Residue replacements in a nanobody designed against a carph-isopro domain-containing protein

The target is a carph-isopro domain-containing protein from Bradyrhizobium elkanii, with the sequence: MTKRLSTIEEVISELGGPKAVAELTNRTSQSAVPMWKSRQRFPASTYAVMKAALRSHGADAPDSLWNNMVEAS

The starting nanobody, numbered sequentially rather than by an antibody scheme, is: QVKLEESGGGLVQAGGSLRLSCAASGSISGIDYIGWFRQAPGKEREFVADILLSSGRPYYADSVKGRFTIYRDNYKNTVYLQMNSLKPEDTAVYYCNAEDSYRGDDYWGQGTQVTVSS

In silico complex, binder last:
């Protein structure tokens, strides 16, 4: 059963919080994830690694949470 | 390395307009977006607007929608923020920001002061 997340904050929490997400996405700046929260969008570069991590947690989220991602086909 | 230089800040009366510029130089081919954050004294830095370099699609914070317009010059690696109907609460240091999606690095300019007087 796949957990359906809908917000940036839900995704960050599911993946273990801001520090875990920064490590997952190879960001060394502690400001990266807070800035994504402020924008309410994840960078396109993080799509593949974050979607894979969500799948390993039995979760998913709309592609629209990522820049330039409308829907995977 | 990417270098960001802001310009266009200044003092303006409420209801006035300013246009900020952010010139990007260096290895910019991996940059996903260029945009603006602002920080008023004693407050946290907040998102203002950005523009996706791949599509030209702009995004705005709710507090500036309808008043600010972000756009880019296709020949220059320069992004502009047109700020209209300025309010005293828009007073802040405005920082240009970019993220290199290839390397995962964040880049910030030095900031430009915008002061809106009543």
């Amino acid at each position: 059963m796949t957990k359906r997340l809908s917000t940036i904050e839900e995704v960050i929490s599911e993946l273990g919080g801001p520090k875990a997400v920064a490590e997952l996405t190879n960001r060394t700046s502690q400001s990266a994830v807070p800035m994504w929260k402020s924008r309410q969008r994840f960078p396109a570069s993080t799509y593949a690694v974050m979607k894979a991590a969500l799948r390993s947690h039995g979760a998913d989220a709309p592609d629209s949470l990522w820049n330039n991602m409308v829907e995977a086909s | 390395q990417v270098k960001l230089e802001e310009s266009g800040g200044g003092l303006v009366q409420a209801g006035g307009s300013l246009r900020l510029s952010c010139a990007a130089s260096g290895s910019i081919s991996g940059i996903d977006y260029i945009g603006w954050f602002r920080q008023a004294p004693g407050k946290e830095r907040e998102f203002v607007a950005d523009i996706l370099l791949s599509s030209g699609r702009p995004y705005y914070a709710d507090s500036v929608k309808g008043r600010f317009t972000i756009y880019r010059d296709n020949y220059k690696n320069t992004v502009y923020l047109q700020m209209n109907s300025l309010k005293p609460e828009d007073t802040a240091v405005y920082y240009c920001n970019a993220e290199d999606s290839y390397r995962g690095d964040d880049y910030w300019g030095q900031g430009t002061q915008v002061t809106v007087s009543s």

All structures and binding outcomes here are computed predictions, not measurements.

1. With Y59Q, predicted binding comes out weaker than for the baseline, which is the best design so far and here the starting nanobody. Y59, in CDR2, packs against R41 in a target loop, whereas the mutant has no reliable modelled pose. Glutamine probably lacks the broad, flat face that an aromatic ring offers an arginine. The baseline stands.

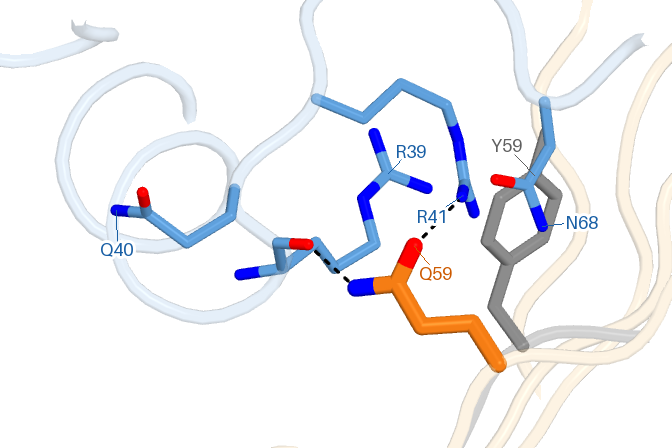
Y59Q beside target R39, Q40, R41 and N68, with the old side chain gray, the new one orange and target residues blue. Here and below, any dashes link polar atoms that lie close in one sampled model; the text goes by what most predictions agree on, which may be fewer bonds.

2. With D32T, the binder is expected to bind less tightly. D32, in CDR1, hydrogen-bonds to target N67, and the mutant cannot be placed with confidence. Threonine can also form hydrogen bonds, but its uncharged, branched side chain may be a poor substitute for the carboxylate. D32 stays.

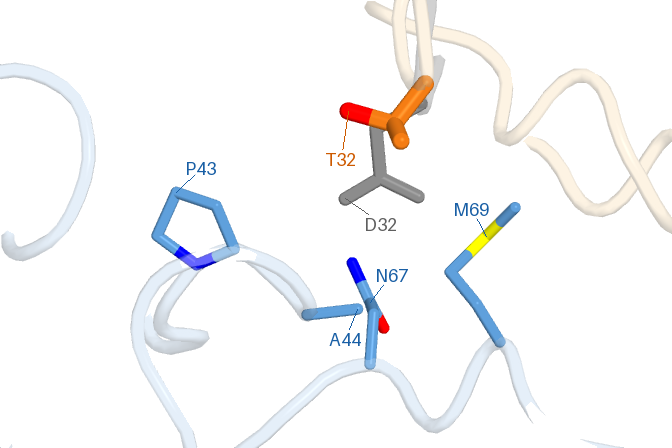
D32T near target P43, A44, N67 and M69.

3. The Y59W/E99R mutant is predicted to show weaker binding than the baseline. Besides exchanging the ring that lies on target R41, it reverses the charge of E99 in CDR3, which forms salt bridges with target R27 and R39, hydrogen-bonds to W36 and packs against P43. No dependable pose emerges. Repulsion between arginines is a likely cause, although the two replacements are not separated here. Neither is kept.

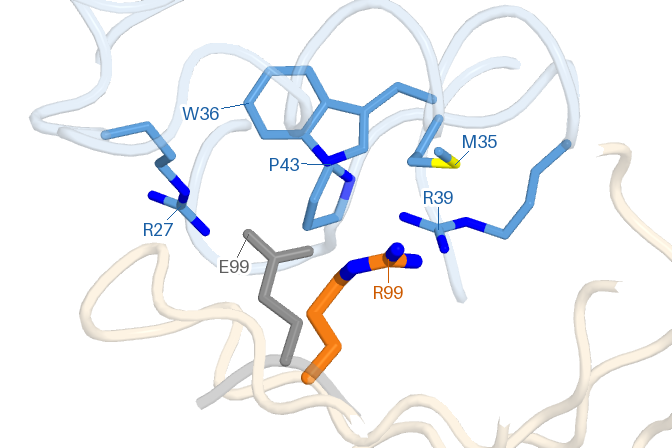
E99R, laid onto the earlier design's pose, with target R27, M35, W36, R39 and P43.

4. With D50Y, binding is computed to be weaker. D50, in CDR2, forms salt bridges with both R39 and R41 of the target, and the mutant's pose is uncertain. Tyrosine adds bulk and removes the negative charge that presumably holds these arginines, so the aspartate remains.

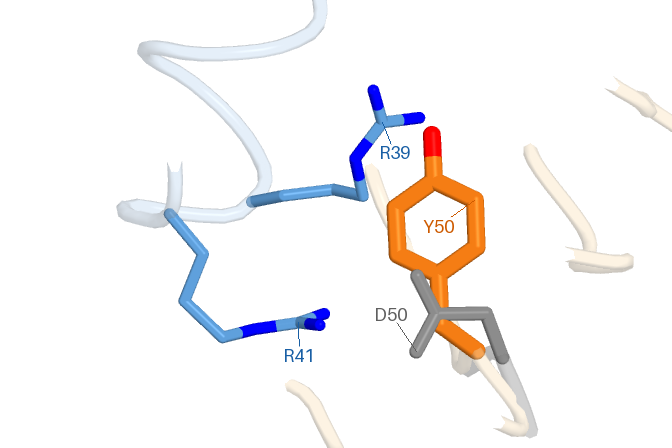
D50Y, laid onto the earlier design's pose, with target R39 and R41.

5. With G104Q/D106T, the binder is expected to bind about as tightly as before. Both original CDR3 residues only graze the target, G104 at N26 and R27, and D106 at S29, S31 and A32. Q104 now packs against target N26 and R27 and hydrogen-bonds to N26, while T106 rests on target M35. These added contacts bring no evident benefit, and the baseline is unchanged.

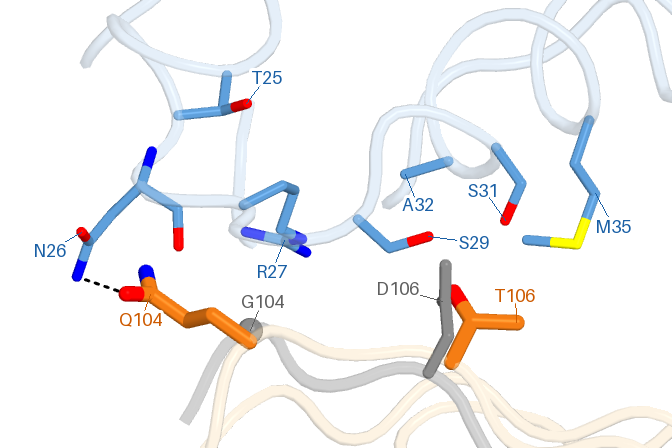
G104Q/D106T with target N26, R27, S29, S31, A32 and M35.

6. The D32E/S54P mutant is predicted to bind more strongly than the baseline. E32 keeps the hydrogen bond to target N67 and, being one methylene longer, also packs against P43 and A44 and bonds to the A44 backbone. In CDR2, P54 makes no lasting contact where serine bonded to target N68, and the binder's L52 also leaves N68. The longer reach of glutamate could explain the gain, but proline may contribute by stiffening the loop. This mutant becomes the baseline.

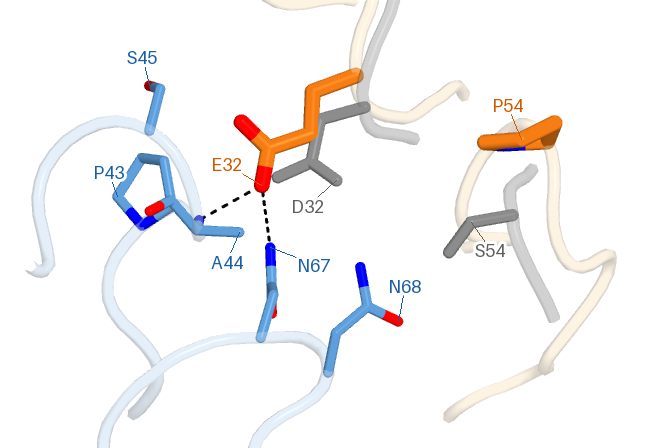
D32E/S54P with target P43, A44, S45, N67 and N68.

7. With E32T, predicted binding comes out far weaker than for the new baseline. The glutamate engages target P43, A44 and N67, while the threonine mutant finds no convincing pose. Threonine now gives up length as well as charge, which may be why the drop is larger than it was from aspartate. E32 is retained.

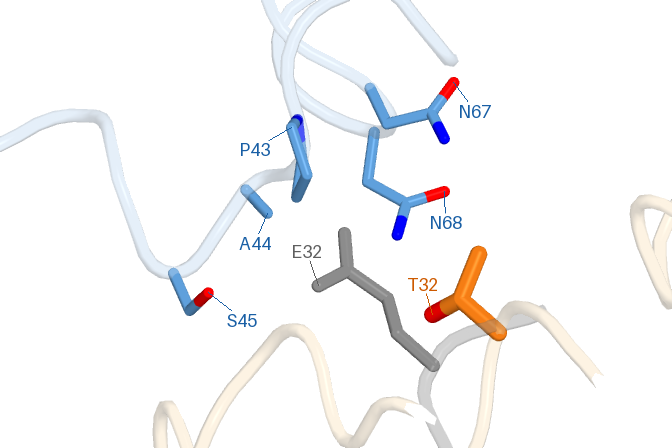
E32T with target P43, A44, S45, N67 and N68.

8. With E32T/L52N, the binder is expected to bind much less tightly. The mutant replaces both the glutamate at target P43, A44 and N67 and the CDR2 leucine that packs against N67, and its placement is unreliable. Since E32T alone causes a large predicted loss, little can be concluded about N52. The baseline holds.

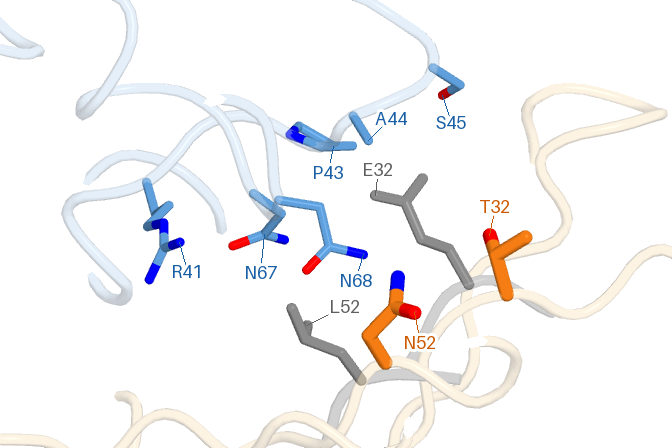
E32T/L52N with target R41, P43, A44, S45, N67 and N68.

9. The D106S mutant is predicted to show binding on par with the baseline. In the current baseline, D106 hydrogen-bonds to target S29 and S31. Serine keeps no consistent contact, and the binder's Y33 also loses its hydrogen bond to target R39. These bonds appear dispensable, perhaps because water can substitute for them. The replacement is not adopted.

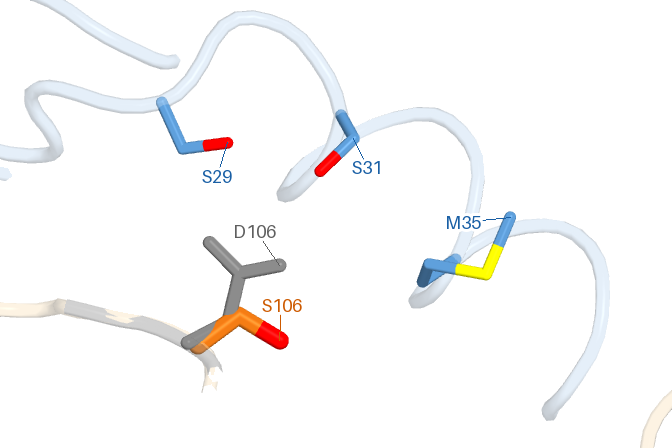
D106S with target S29, S31 and M35.

10. With R57I/S101D, computed binding is about equal to that of the baseline. In CDR2, the salt bridge from R57 to target E71 gives way to a glancing contact between isoleucine and target N68. In CDR3, S101 hydrogen-bonds to target S45, which D101 scarcely reaches. Neither original interaction seems essential, though the two effects could offset each other. Both original residues stay.

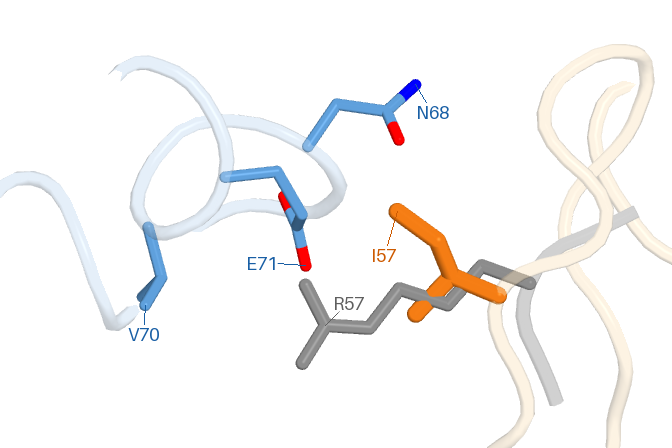
R57I with target N68, V70 and E71.

11. With E32I, the binder is expected to bind far less tightly, and no trustworthy pose is found. Isoleucine could in principle pack against target P43 and A44, but it cannot make glutamate's hydrogen bonds to N67 and the A44 backbone. Like threonine, it is uncharged and branches close to the main chain, suggesting that this site prefers an unbranched acid. E32 again remains.

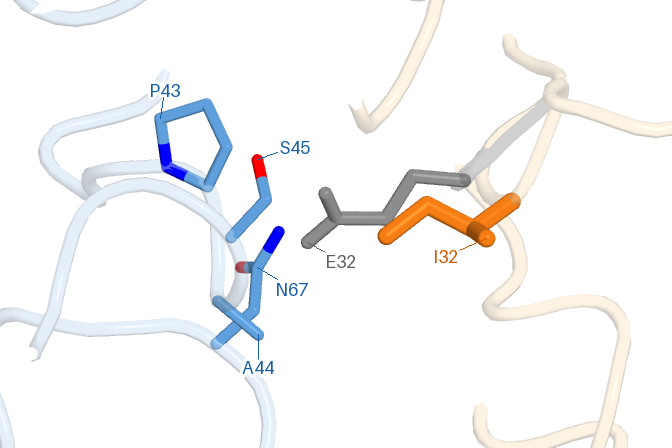
E32I, laid onto the earlier design's pose, with target P43, A44, S45 and N67.

12. The L52H mutant is predicted to show much stronger binding than the baseline. Leucine packs against target N67, whereas histidine only brushes A44, so its own contacts do not explain the result. Its CDR1 neighbors shift, however. E32 gives up its packing on target P43 and A44 and its bond to N67, and instead packs against and hydrogen-bonds to S45, while Y33 settles on target P43. Histidine may therefore act indirectly, letting CDR1 sit better. It is carried into the baseline.

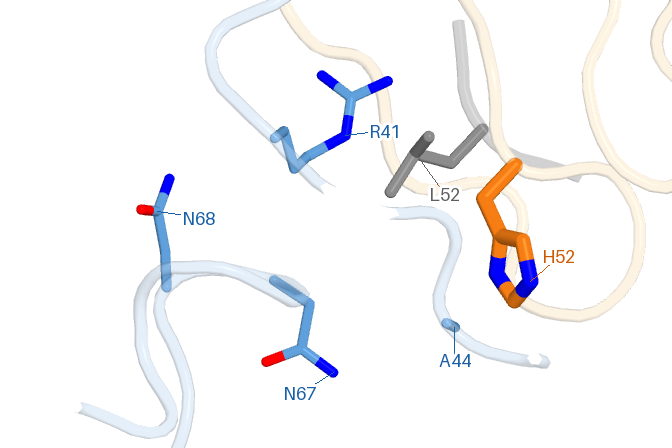
L52H with target R41, A44, N67 and N68.

13. With Y59W, predicted binding comes out weaker than for this baseline. Y59 now packs against both R41 and N67 of the target. Tryptophan keeps only R41, and the binder's H52 picks up packing on target N68. In these surroundings the larger ring seems to fit less well, and the replacement is not kept.

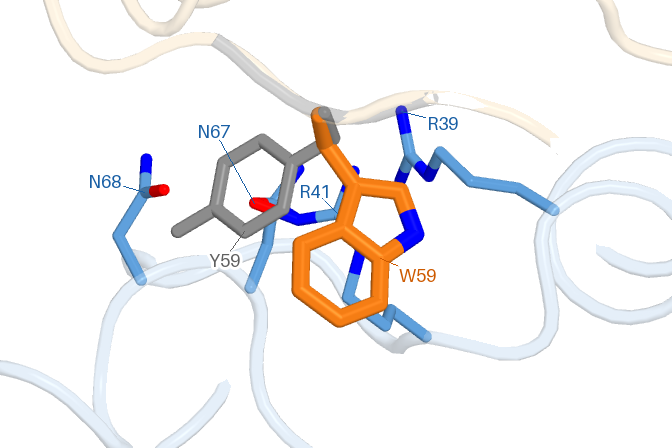
Y59W with target R39, R41, N67 and N68.

14. With Y59W/D106N, the binder is expected to bind much more tightly. W59 preserves tyrosine's packing on target R41 and N67 and adds a hydrogen bond to the R39 backbone. Where D106 only skims target S29, S31 and A32, N106 packs against M35 and hydrogen-bonds to R39. Elsewhere in the binder, E32 takes over the salt bridge to target R27 from E99, Y33 gains packing on target R41, and framework F37 replaces F47 against target S38. The comparison with Y59W alone shows that D106N makes the difference when tryptophan is present, perhaps by reseating the binder around target R39. Whether it would help alone is untested. Both replacements enter the baseline.

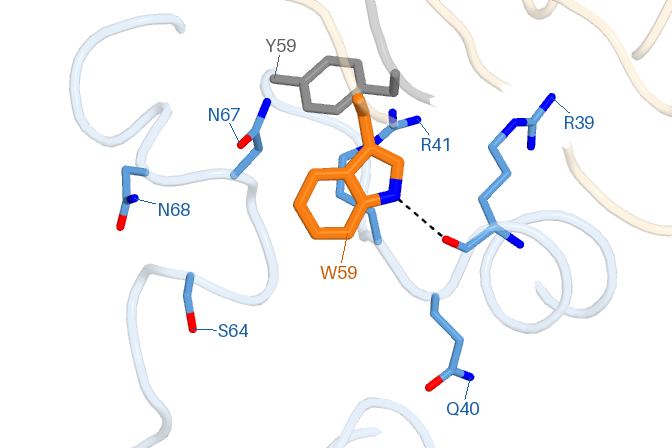
Y59W with target R39, Q40, R41, S64, N67 and N68.

15. The D50Q mutant is predicted to bind far more weakly than the baseline. D50 still pairs with target R39 and R41, and with glutamine the complex cannot be modelled confidently. An amide can accept hydrogen bonds but cannot form salt bridges, so this result, like D50Y, points to a need for negative charge. D50 is retained.

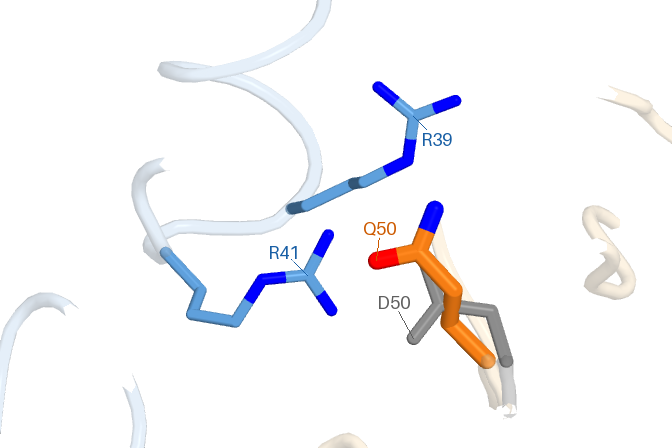
D50Q, laid onto the earlier design's pose, with target R39 and R41.

16. With Y33L/D50E, predicted binding comes out far weaker, and the pose is uncertain. Y33 packs against target R41 and P43 and hydrogen-bonds to the A44 backbone, and leucine has neither its ring nor its hydroxyl. E50 keeps the charge that pairs with target R39 and R41 but may carry it too far forward. Either replacement could be responsible, and neither is kept.

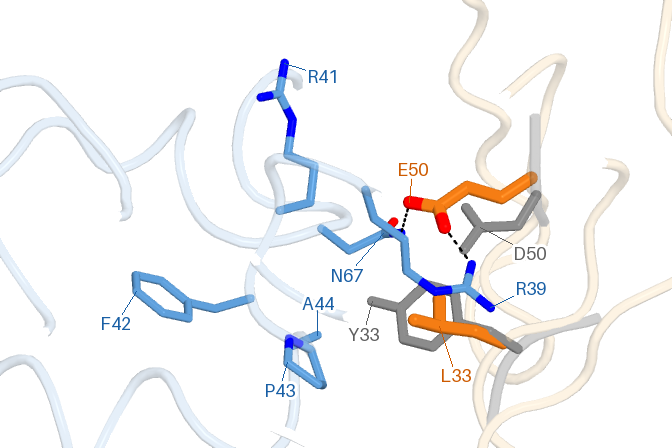
Y33L/D50E with target R39, R41, F42, P43, A44 and N67.

17. With E99D/G104Y, the binder is expected to bind much less tightly. E99 hydrogen-bonds to target W36 and both packs against and forms a salt bridge with R39, while G104 lightly contacts target R27, S29, S31 and A32. The mutant has no credible pose. Aspartate may be too short, or tyrosine may crowd a position that earlier tolerated glutamine; the two cannot be told apart. The baseline stands.

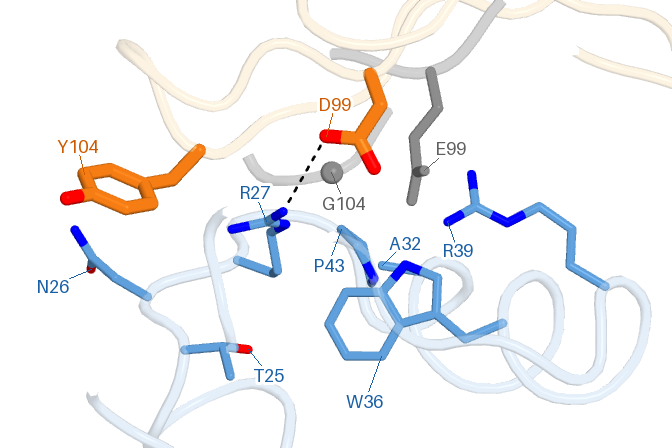
E99D/G104Y with target N26, R27, A32, W36, R39 and P43.

The best design overall is mutant 14, which carries D32E/L52H/S54P/Y59W/D106N. It has a confidently modelled interface and is predicted to bind far more strongly than the starting nanobody. Its sequence is: QVKLEESGGGLVQAGGSLRLSCAASGSISGIEYIGWFRQAPGKEREFVADIHLPSGRPWYADSVKGRFTIYRDNYKNTVYLQMNSLKPEDTAVYYCNAEDSYRGDNYWGQGTQVTVSS

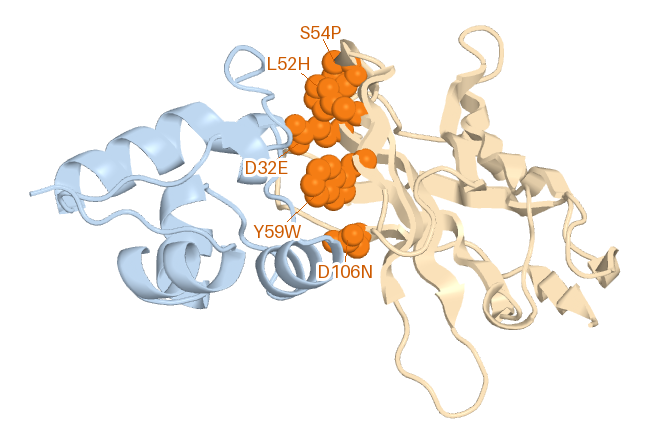
The whole final complex, with the target pale blue, the binder pale orange and the side chains that differ from the start as orange spheres.

The predictions favor a binder organized around the target's helical R39 and neighboring loop residue R41. The binder's D50 forms salt bridges with both, E99 engages target R39 and W36, and N97 and N106 add hydrogen bonds to R39. Aromatic side chains surround this polar center: Y33 and W59 lie against target R41, and framework F37, F47 and W108 cover target M35, S38 and R39. To one side, the favored design has glutamate at 32, reaching target R27 and S45, and histidine at 52, which ends up packed against target A44 and M69. Tryptophan at 59 is favored only in company with asparagine at 106.

The predictions argue against removing the acid at binder position 50, placing an uncharged, branched residue at 32, or exchanging the ring at 59 for glutamine. They also support keeping Y33 and E99, though these are replaced only in double mutants. Positions 57, 101 and 104 tolerate some change in earlier baselines, but extra contacts alone, such as those with the target's N26 and R27, bring no predicted gain.